Antibody variants against a 4a-hydroxytetrahydrobiopterin dehydratase

The target, 4a-hydroxytetrahydrobiopterin dehydratase from Sediminibacterium: MKCLNADEVIKHMTVLDPSWELHVNAIQRKFVFKDFKNAFSFMSAVAAIAEKLNHHPDWTNNYNTVIIKLNTNDLGCLTELDFIFAREIDILN

The starting antibody Fv, numbered sequentially along each chain: VH: QVQLQQSGAELMKPGASVKISCKATGYTITSYFLEWVKQRPGHGLEWIGEILPLIGKPHYNEKFKGKATFTADKSSNTAYMQLSSLTSEDSAVYYCARLRGSSSKDGDYWGQGTSVTVSS VL: DIKMTQSPSSMYASLGERVTITCKASQDINNNVNWFQQKPGKSPKTLIYRASNLADGVPSRFSGSGSGQDYSLTISSLEYEDMGIYYCLQGLNEPYTFGSGTKLEIK

In silico complex, binder last:
């Protein structure tokens, strides 16, 4: 797994939903749902993707709001796997 | 332009194995799930499973575990599906497809299909 | 496994008619449904992704709707080129499962 450079990161960001924010070594998106049941159902689907990829998010849930932060902790950077995960999350939402 | 080009039709004997190739052009297969789909006349479409070549981890429909095996070769940008212990029920058209594109910038693509016929 | 019950299995319709094809999932799939068209001798083609989003290059007479367990594909005004078989696919839980298909023929 290889750290992406700035040009590669920018290119990958163009494919994602515009709500994804680029941070120094991570990408992050806030999701707001109708209620807690919908937020938790979304998180359950994201968890299934995380297990499929063997790659897990840093995330929080507060009632109807889920904030998902993706990076590759082992490398301290963004990798292609972070962007694959973001694309899969975009499919769910 | 993205294209998925599959290997040609196969005539097989019962009990044999066959390996179908799916070569991608216009994108690098490592970063996208590649789906395999079976279509028998009168039986519609069945999802066989998928592979993400970057991590090399296949996921199979339980119905096809032990029947299908997925691999990928990153250097040739080609995915493969092997079907083992062929029977007449394996006679079908098999598709590879990239179906996890969900935005206007990440379209879906299907291979042209590979016909496998198993005769006694 | 999530079962996708697609109806009708086949239908005849006239040019210009409004056509509706339905899929019912055995559980809530949160709009994780795609619709495909397959013309004779061709590979399937994606029409609708994520329940209601029109794929690039697909005519605007196609639309998708629904929520929860109940989803529909609508052709607002049928054209000759729309003949073929239509499938839904749920992508929420493995194994991903297709509906049984709807064969659409023109009278």
């Amino acid at each position: 797994m290889k750290c992406l450079n700035a040009d590669e990161v920018i290119k990958h960001m163009t494919v994602l939903d515009p709500s994804w924010e680029l941070h120094v070594n991570a990408i992050q998106r806030k999701f707001v749902f109708k209620d807690f049941k919908n937020a938790f159902s979304f998180m359950s689907a994201v968890a299934a993707i995380a297990e499929k990829l063997n790659h897990h998010p840093d995330w929080t849930n507060n009632y109807n709001t889920v904030i998902i932060k993706l990076n590759t902790n082992d490398l301290g950077c963004l990798t292609e796997l972070d962007f694959i995960f973001a694309r899969e999350i975009d499919i769910l939402n | 332009q993205v294209q998925l080009q599959q290997s040609g039709a196969e005539l097989m004997k019962p009990g044999a194995s066959v390996k179908i190739s799916c070569k991608a052009t216009g994108y690098t297969i490592t970063s996208y799930f590649l789906e395999w789909v079976k279509q028998r006349p009168g039986h519609g479409l069945e999802w066989i499973g998928e592979i993400l070549p970057l991590i090399g981890k296949p996921h199979y429909n339980e119905k096809f575990k032990g029947k299908a095996t997925f691999t990928a070769d990153k250097s040739s940008n080609t995915a493969y599906m092997q079907l083992s212990s062929l029977t007449s029920e394996d006679s079908a058209v098999y598709y590879c497809a990239r179906l996890r594109g969900s935005s206007s910038k990440d379209g879906d693509y299907w291979g042209q299909g590979t016909s496998v016929t198993v005769s006694s | 496994d999530i079962k996708m019950t697609q109806s009708p299995s086949s239908m005849y319709a006239s040019l210009g008619e409004r056509v509706t094809i339905t899929c019912k999932a055995s559980q809530d799939i949160n709009n994780n449904v795609n619709w495909f068209q397959q013309k004779p001798g061709k590979s399937p083609k994606t029409l609708i992704y994520r329940a209601s989003n029109l794929a690039d290059g697909v005519p605007s007479r196609f639309s998708g709707s629904g929520s929860g367990q109940d989803y529909s594909l609508t052709i607002s005004s049928l054209e000759y080129e729309d003949m073929g078989i239509y499938y839904c696919l749920q992508g929420l839980n493995e194994p991903y499962t297709f509906g049984s298909g709807t064969k659409l023929e023109i009278k």

None of these binders has been made or tested, and every structure and binding effect is a computed prediction.

Does the heavy L52F + heavy L54P + light L92R variant enhance predicted binding?

Result: No, it greatly reduces it, and the starting design remains the parent. In CDR-H2, heavy L52 rests against target I84 and heavy L54 against target M1, E80 and L81, while light L92 only grazes the target. The variant yields no reliable complex, so the added ring, proline and charge cannot be judged separately.

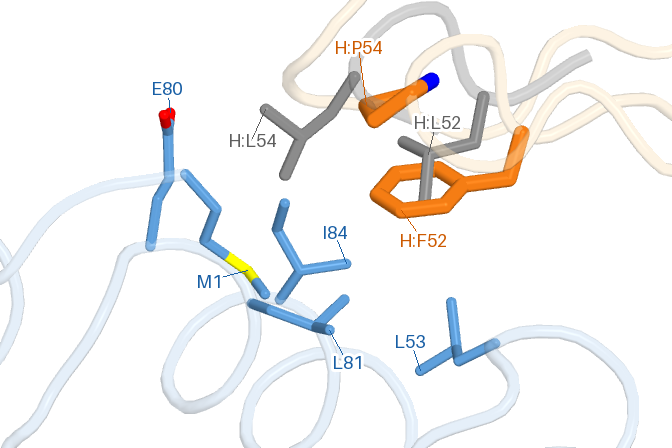
Heavy L52F + L54P near target M1, L53, E80, L81 and I84, with old side chains gray, new ones orange and target residues blue. These views use one predicted model apiece and draw its polar contacts as dashes; the discussion ignores those that don't recur across predictions.

Might heavy F33W + I55P be expected to bind more poorly?

Result: Yes, much poorer binding is expected. Heavy F33 in CDR-H1 lies against target K52, L53 and E88, and heavy I55 meets target L53. Tryptophan may crowd this spot or proline may distort CDR-H2, but the variant's placement is too uncertain to tell.

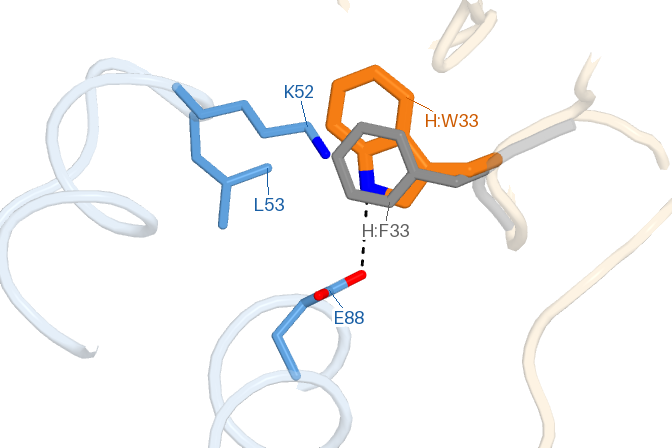
Heavy F33W beside target K52, L53 and E88.

Is heavy E50D + light N32L + light E94D predicted to bind more strongly?

Result: Yes, it appears to, and it becomes the parent. Both shortened acids keep their salt bridges to target K52, and light D94 also presses against that lysine. In CDR-L1, light L32 settles on target L92, which asparagine hardly reached. These nonpolar contacts may outweigh the loss of heavy D106's salt bridge to target R87.

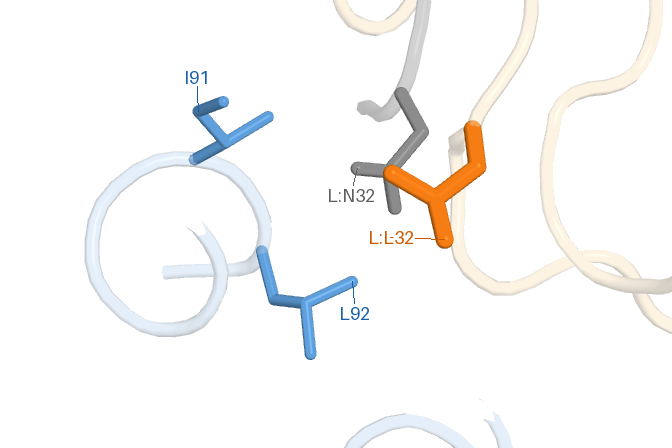
Light N32L beside target I91 and L92.

Would swapping the parent for heavy R100Q improve predicted binding?

Result: No, it is a large setback. Heavy R100 in CDR-H3 lies against target E88 and forms a salt bridge with it, whereas glutamine offers only a hydrogen bond. The ion pair seems worth more than any relief from repulsion by nearby target K52.

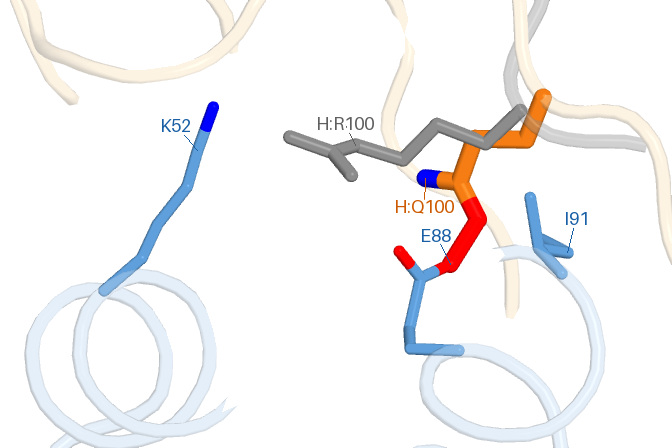
Heavy R100Q beside target K52, E88 and I91.

If only variants with better predicted binding are worth making, does heavy D50E + light Y96Q qualify?

Result: It doesn't; modelled binding is about flat, and the parent stays. Either acid at heavy 50 pairs with target K52. Glutamine at light 96 gives up tyrosine's hydrogen bond to that lysine, which suggests the bond is dispensable here.

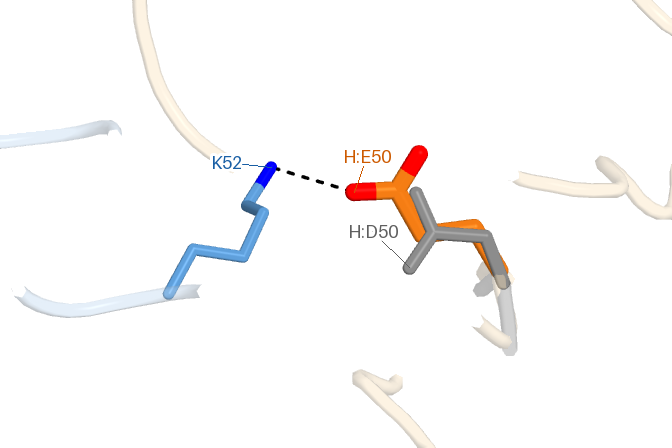
Heavy D50E beside target K52.

How does light D94V + Y96R change predicted binding?

Result: It erodes it. In CDR-L3, light V94 still touches target K52 but cannot form a salt bridge, and light R96 loses tyrosine's hydrogen bond without finding a lasting partner. Removing an acid and adding a positive charge probably makes this site less welcoming to lysine.

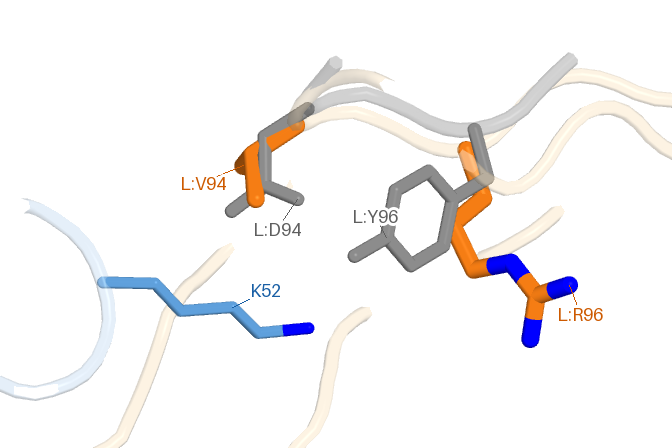
Light D94V + Y96R beside target K52.

Does heavy L54W + I55W + R100K enhance modelled binding?

Result: No, it reduces it sharply. In the parent, heavy L54 contacts target M1, E80 and I84, heavy I55 sits at the interface's fringe, and heavy R100 pairs with target E88. Adjacent tryptophans may be too bulky, but no dependable structure emerges to separate their effect from the lysine's.

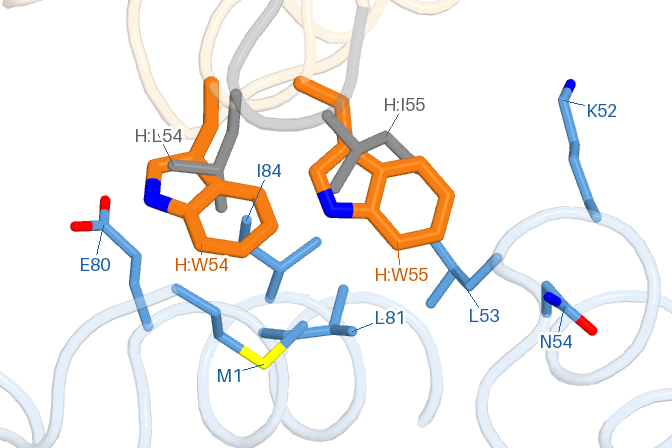
Heavy L54W + I55W near target M1, K52, L53, E80, L81 and I84.

Might heavy R100Y + light D94E be expected to bind more poorly?

Result: Yes, poorer binding is expected. Light E94 preserves aspartate's contacts with target K52, but heavy Y100 only brushes target E88 and I91. The missing salt bridge to target E88 is the likelier cause.

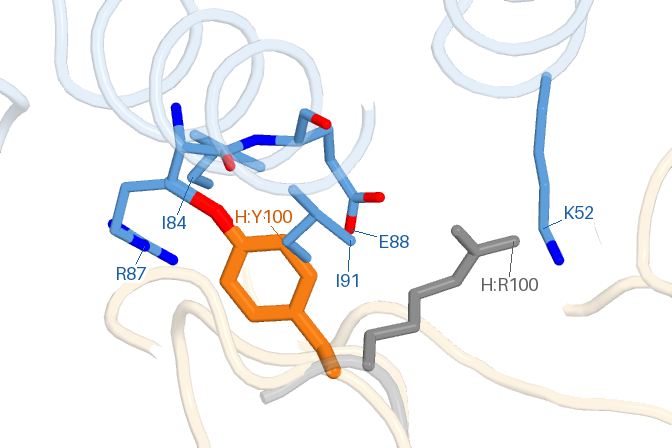
Heavy R100Y near target K52, I84, R87, E88 and I91.

Is heavy D108T + light L32W predicted to bind more strongly?

Result: Yes, it appears stronger and is the new parent. The substituted residues explain little: heavy 108 in CDR-H3 has no persistent target contact either way, and light W32 touches target L92 less than leucine does. The benefit may be indirect, as light D28 gains a hydrogen bond to target S41 and light N30 meets target A45, although light Y96 releases target K52.

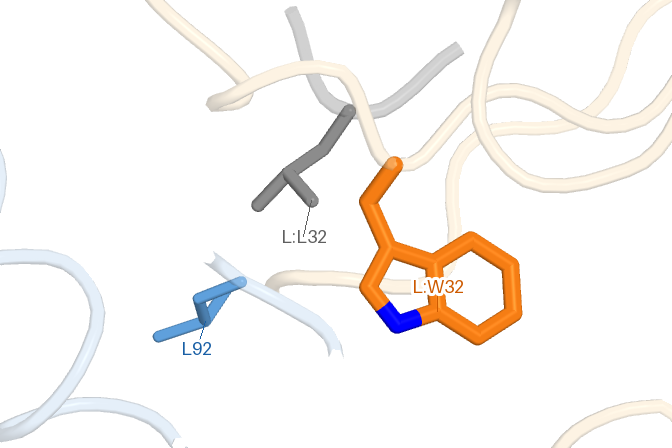
Light L32W beside target L92.

Would replacing the parent with heavy G101Q improve predicted binding?

Result: Yes, an improvement, and it is carried forward. Like glycine, glutamine at this CDR-H3 position scarcely reaches target I91. Elsewhere, heavy F33 gains contact with target E88 and light W32 with target I91. Replacing a flexible glycine may steady the loop and help seat its neighbors.

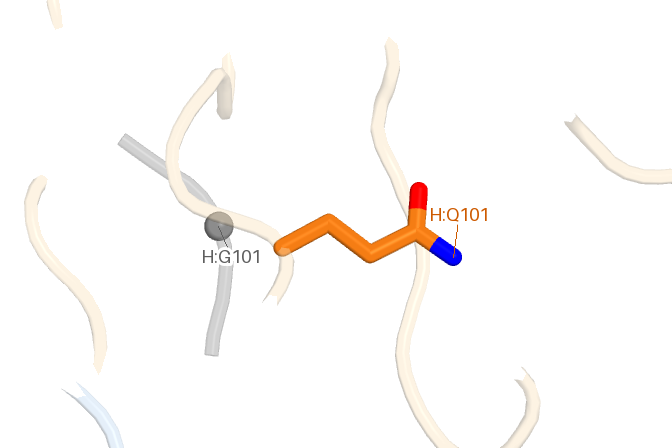
Heavy G101Q, with no target residue close enough to be drawn.

With a budget only for predicted improvements, does heavy K57N + heavy H59K + light N30Y qualify?

Result: It doesn't; computed binding goes down. Heavy 57 stays peripheral, while light Y30 adds a hydrogen bond to the backbone of target S41 and rests on target S41, A45 and L92. However, heavy K59 gives up histidine's packing on target K52 and its hydrogen bond to that residue's backbone, a loss that may outweigh the gains.

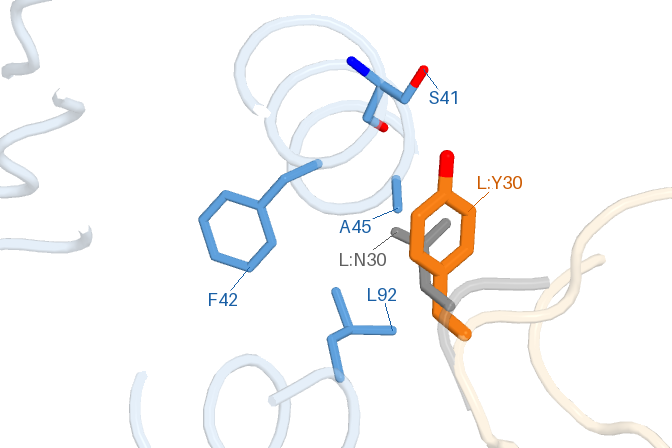
Light N30Y beside target S41, F42, A45 and L92.

What does heavy L52V + S102V + D106E do to predicted binding?

Result: It erodes it. In CDR-H3, heavy V102 extends serine's contact with target R87 to target D90 and I91, and heavy E106 gains a salt bridge to target R87. But heavy V52 meets target L53 instead of I84, and heavy S31 loses its packing on target E80 and I84. That rearrangement may cost more than CDR-H3 gains.

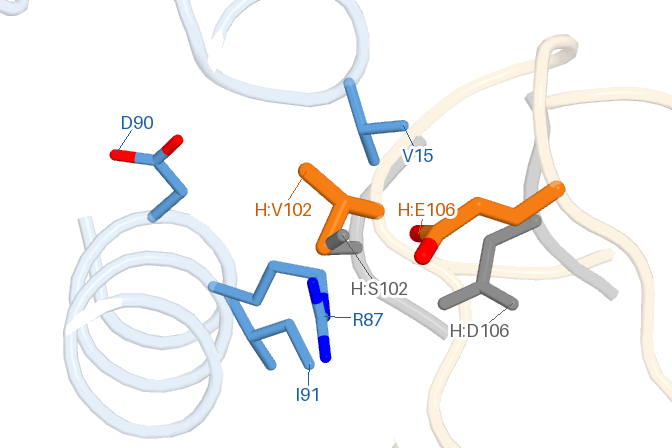
Heavy S102V + D106E beside target V15, R87, D90 and I91.

Does light D28N + W32L enhance predicted binding?

Result: Yes, and it takes over as parent. Light N28 gives up the hydrogen bond to target S41, but light L32 covers both target I91 and L92, where tryptophan rests on I91 alone. Heavy L54 also gains contact with target L81 and I84. Better nonpolar fit is plausible, yet the opposite exchange at light 32 also accompanied a gain, so leucine cannot claim the credit.

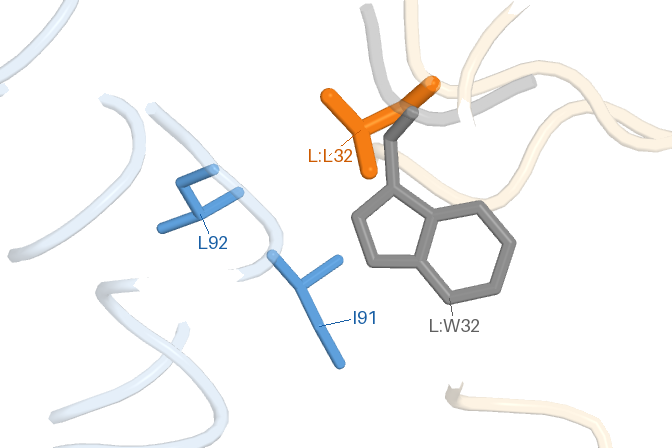
Light W32L beside target I91 and L92.

Might heavy R100K be expected to bind more poorly?

Result: Yes, poorer binding is expected. Lysine keeps the salt bridge to target E88 and the contact with target I91, but its charge sits close to target K52, and light D94 loses its packing there. Positive charge alone seems insufficient; arginine's reach and broad guanidinium group may fit better.

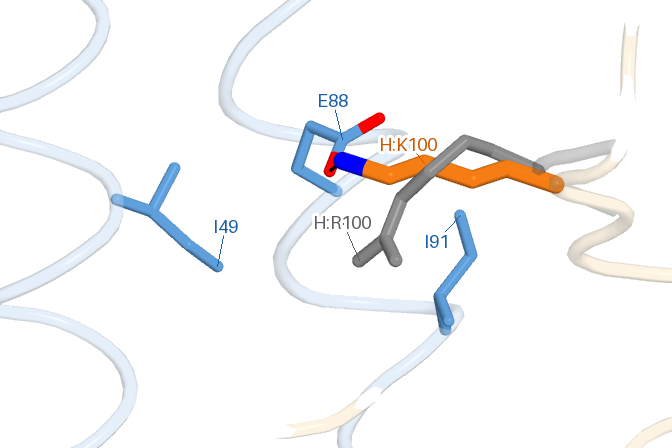
Heavy R100K beside target I49, E88 and I91.

Is heavy Y32F + light L32E + light D94N predicted to bind more strongly?

Result: No, it appears to bind more weakly. Heavy F32 still lies against target R87. Light E32 keeps leucine's contacts but puts a charge against nonpolar target I91 and L92, and light N94 trades the salt bridge to target K52 for a hydrogen bond. Either light substitution could account for the decline.

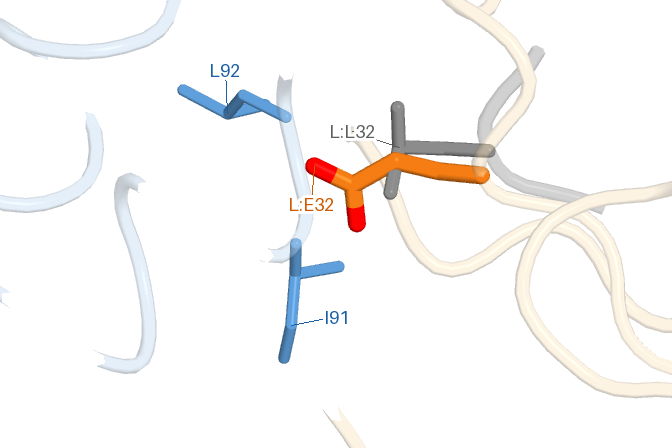
Light L32E beside target I91 and L92.

Would exchanging the parent for heavy Y32E improve predicted binding?

Result: No, it is a major setback. Glutamate in CDR-H1 forms a salt bridge with target R87, replacing tyrosine's packing there, while heavy F33 loses contact with target E88 and heavy L54 with target I84. The ring may support the surrounding interface in a way an ion pair cannot.

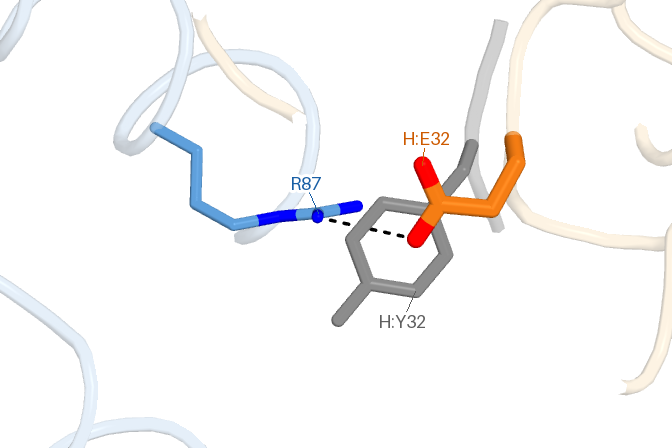
Heavy Y32E beside target R87.

If only predicted gains justify making a variant, does heavy Y32L + D106L qualify?

Result: It doesn't; modelled binding falls steeply. Heavy L106 reaches target V15 and R87, which aspartate hardly engages, but heavy L32 largely loses tyrosine's contact with target R87. Light R50 and Y96 also lose hydrogen bonds, to the backbone of target D90 and to target K52 respectively. Removing the ring may again be responsible, though the substitutions are not separated.

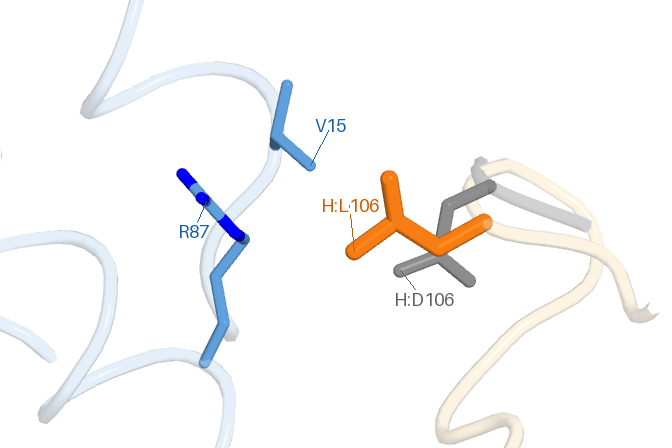
Heavy D106L beside target V15 and R87.

The best design carries heavy E50D + G101Q + D108T and light D28N + N32L + E94D, and is predicted to bind far better than the start: VH: QVQLQQSGAELMKPGASVKISCKATGYTITSYFLEWVKQRPGHGLEWIGDILPLIGKPHYNEKFKGKATFTADKSSNTAYMQLSSLTSEDSAVYYCARLRQSSSKDGTYWGQGTSVTVSS VL: DIKMTQSPSSMYASLGERVTITCKASQNINNLVNWFQQKPGKSPKTLIYRASNLADGVPSRFSGSGSGQDYSLTISSLEYEDMGIYYCLQGLNDPYTFGSGTKLEIK

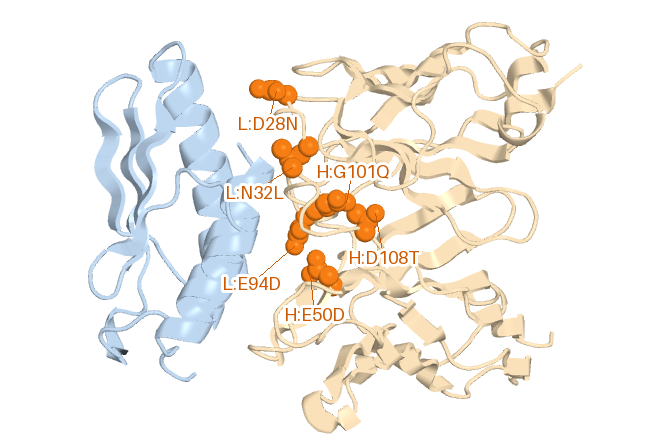
The final complex, with the target pale blue, the binder pale orange and side chains that differ from the start as orange spheres.

On this largely helical site, the predictions favor acids at heavy 50 and light 94 around target K52, with heavy H59 alongside, and arginine at heavy 100 for target E88. They favor an aromatic ring at heavy 32 against target R87, and heavy F33 against target K52, L53 and E88. Aliphatic side chains at heavy 52, 54 and 55 cover target L53, L81 and I84, with heavy S31 hydrogen bonding to target E80. Target I91 and L92 appear to suit a hydrophobic residue at light 32, while light R50 bonds to the nearby backbone. Glutamine is preferred over glycine at heavy 101.

The predictions argue against replacing heavy R100, even with lysine, or removing the ring at heavy 32. Less certainly, because these substitutions come in combinations, they discourage proline or large aromatics in CDR-H2, lost acids or added positive charges near target K52, and charge at light 32. A new salt bridge is no guarantee of better predicted binding when it disturbs existing packing.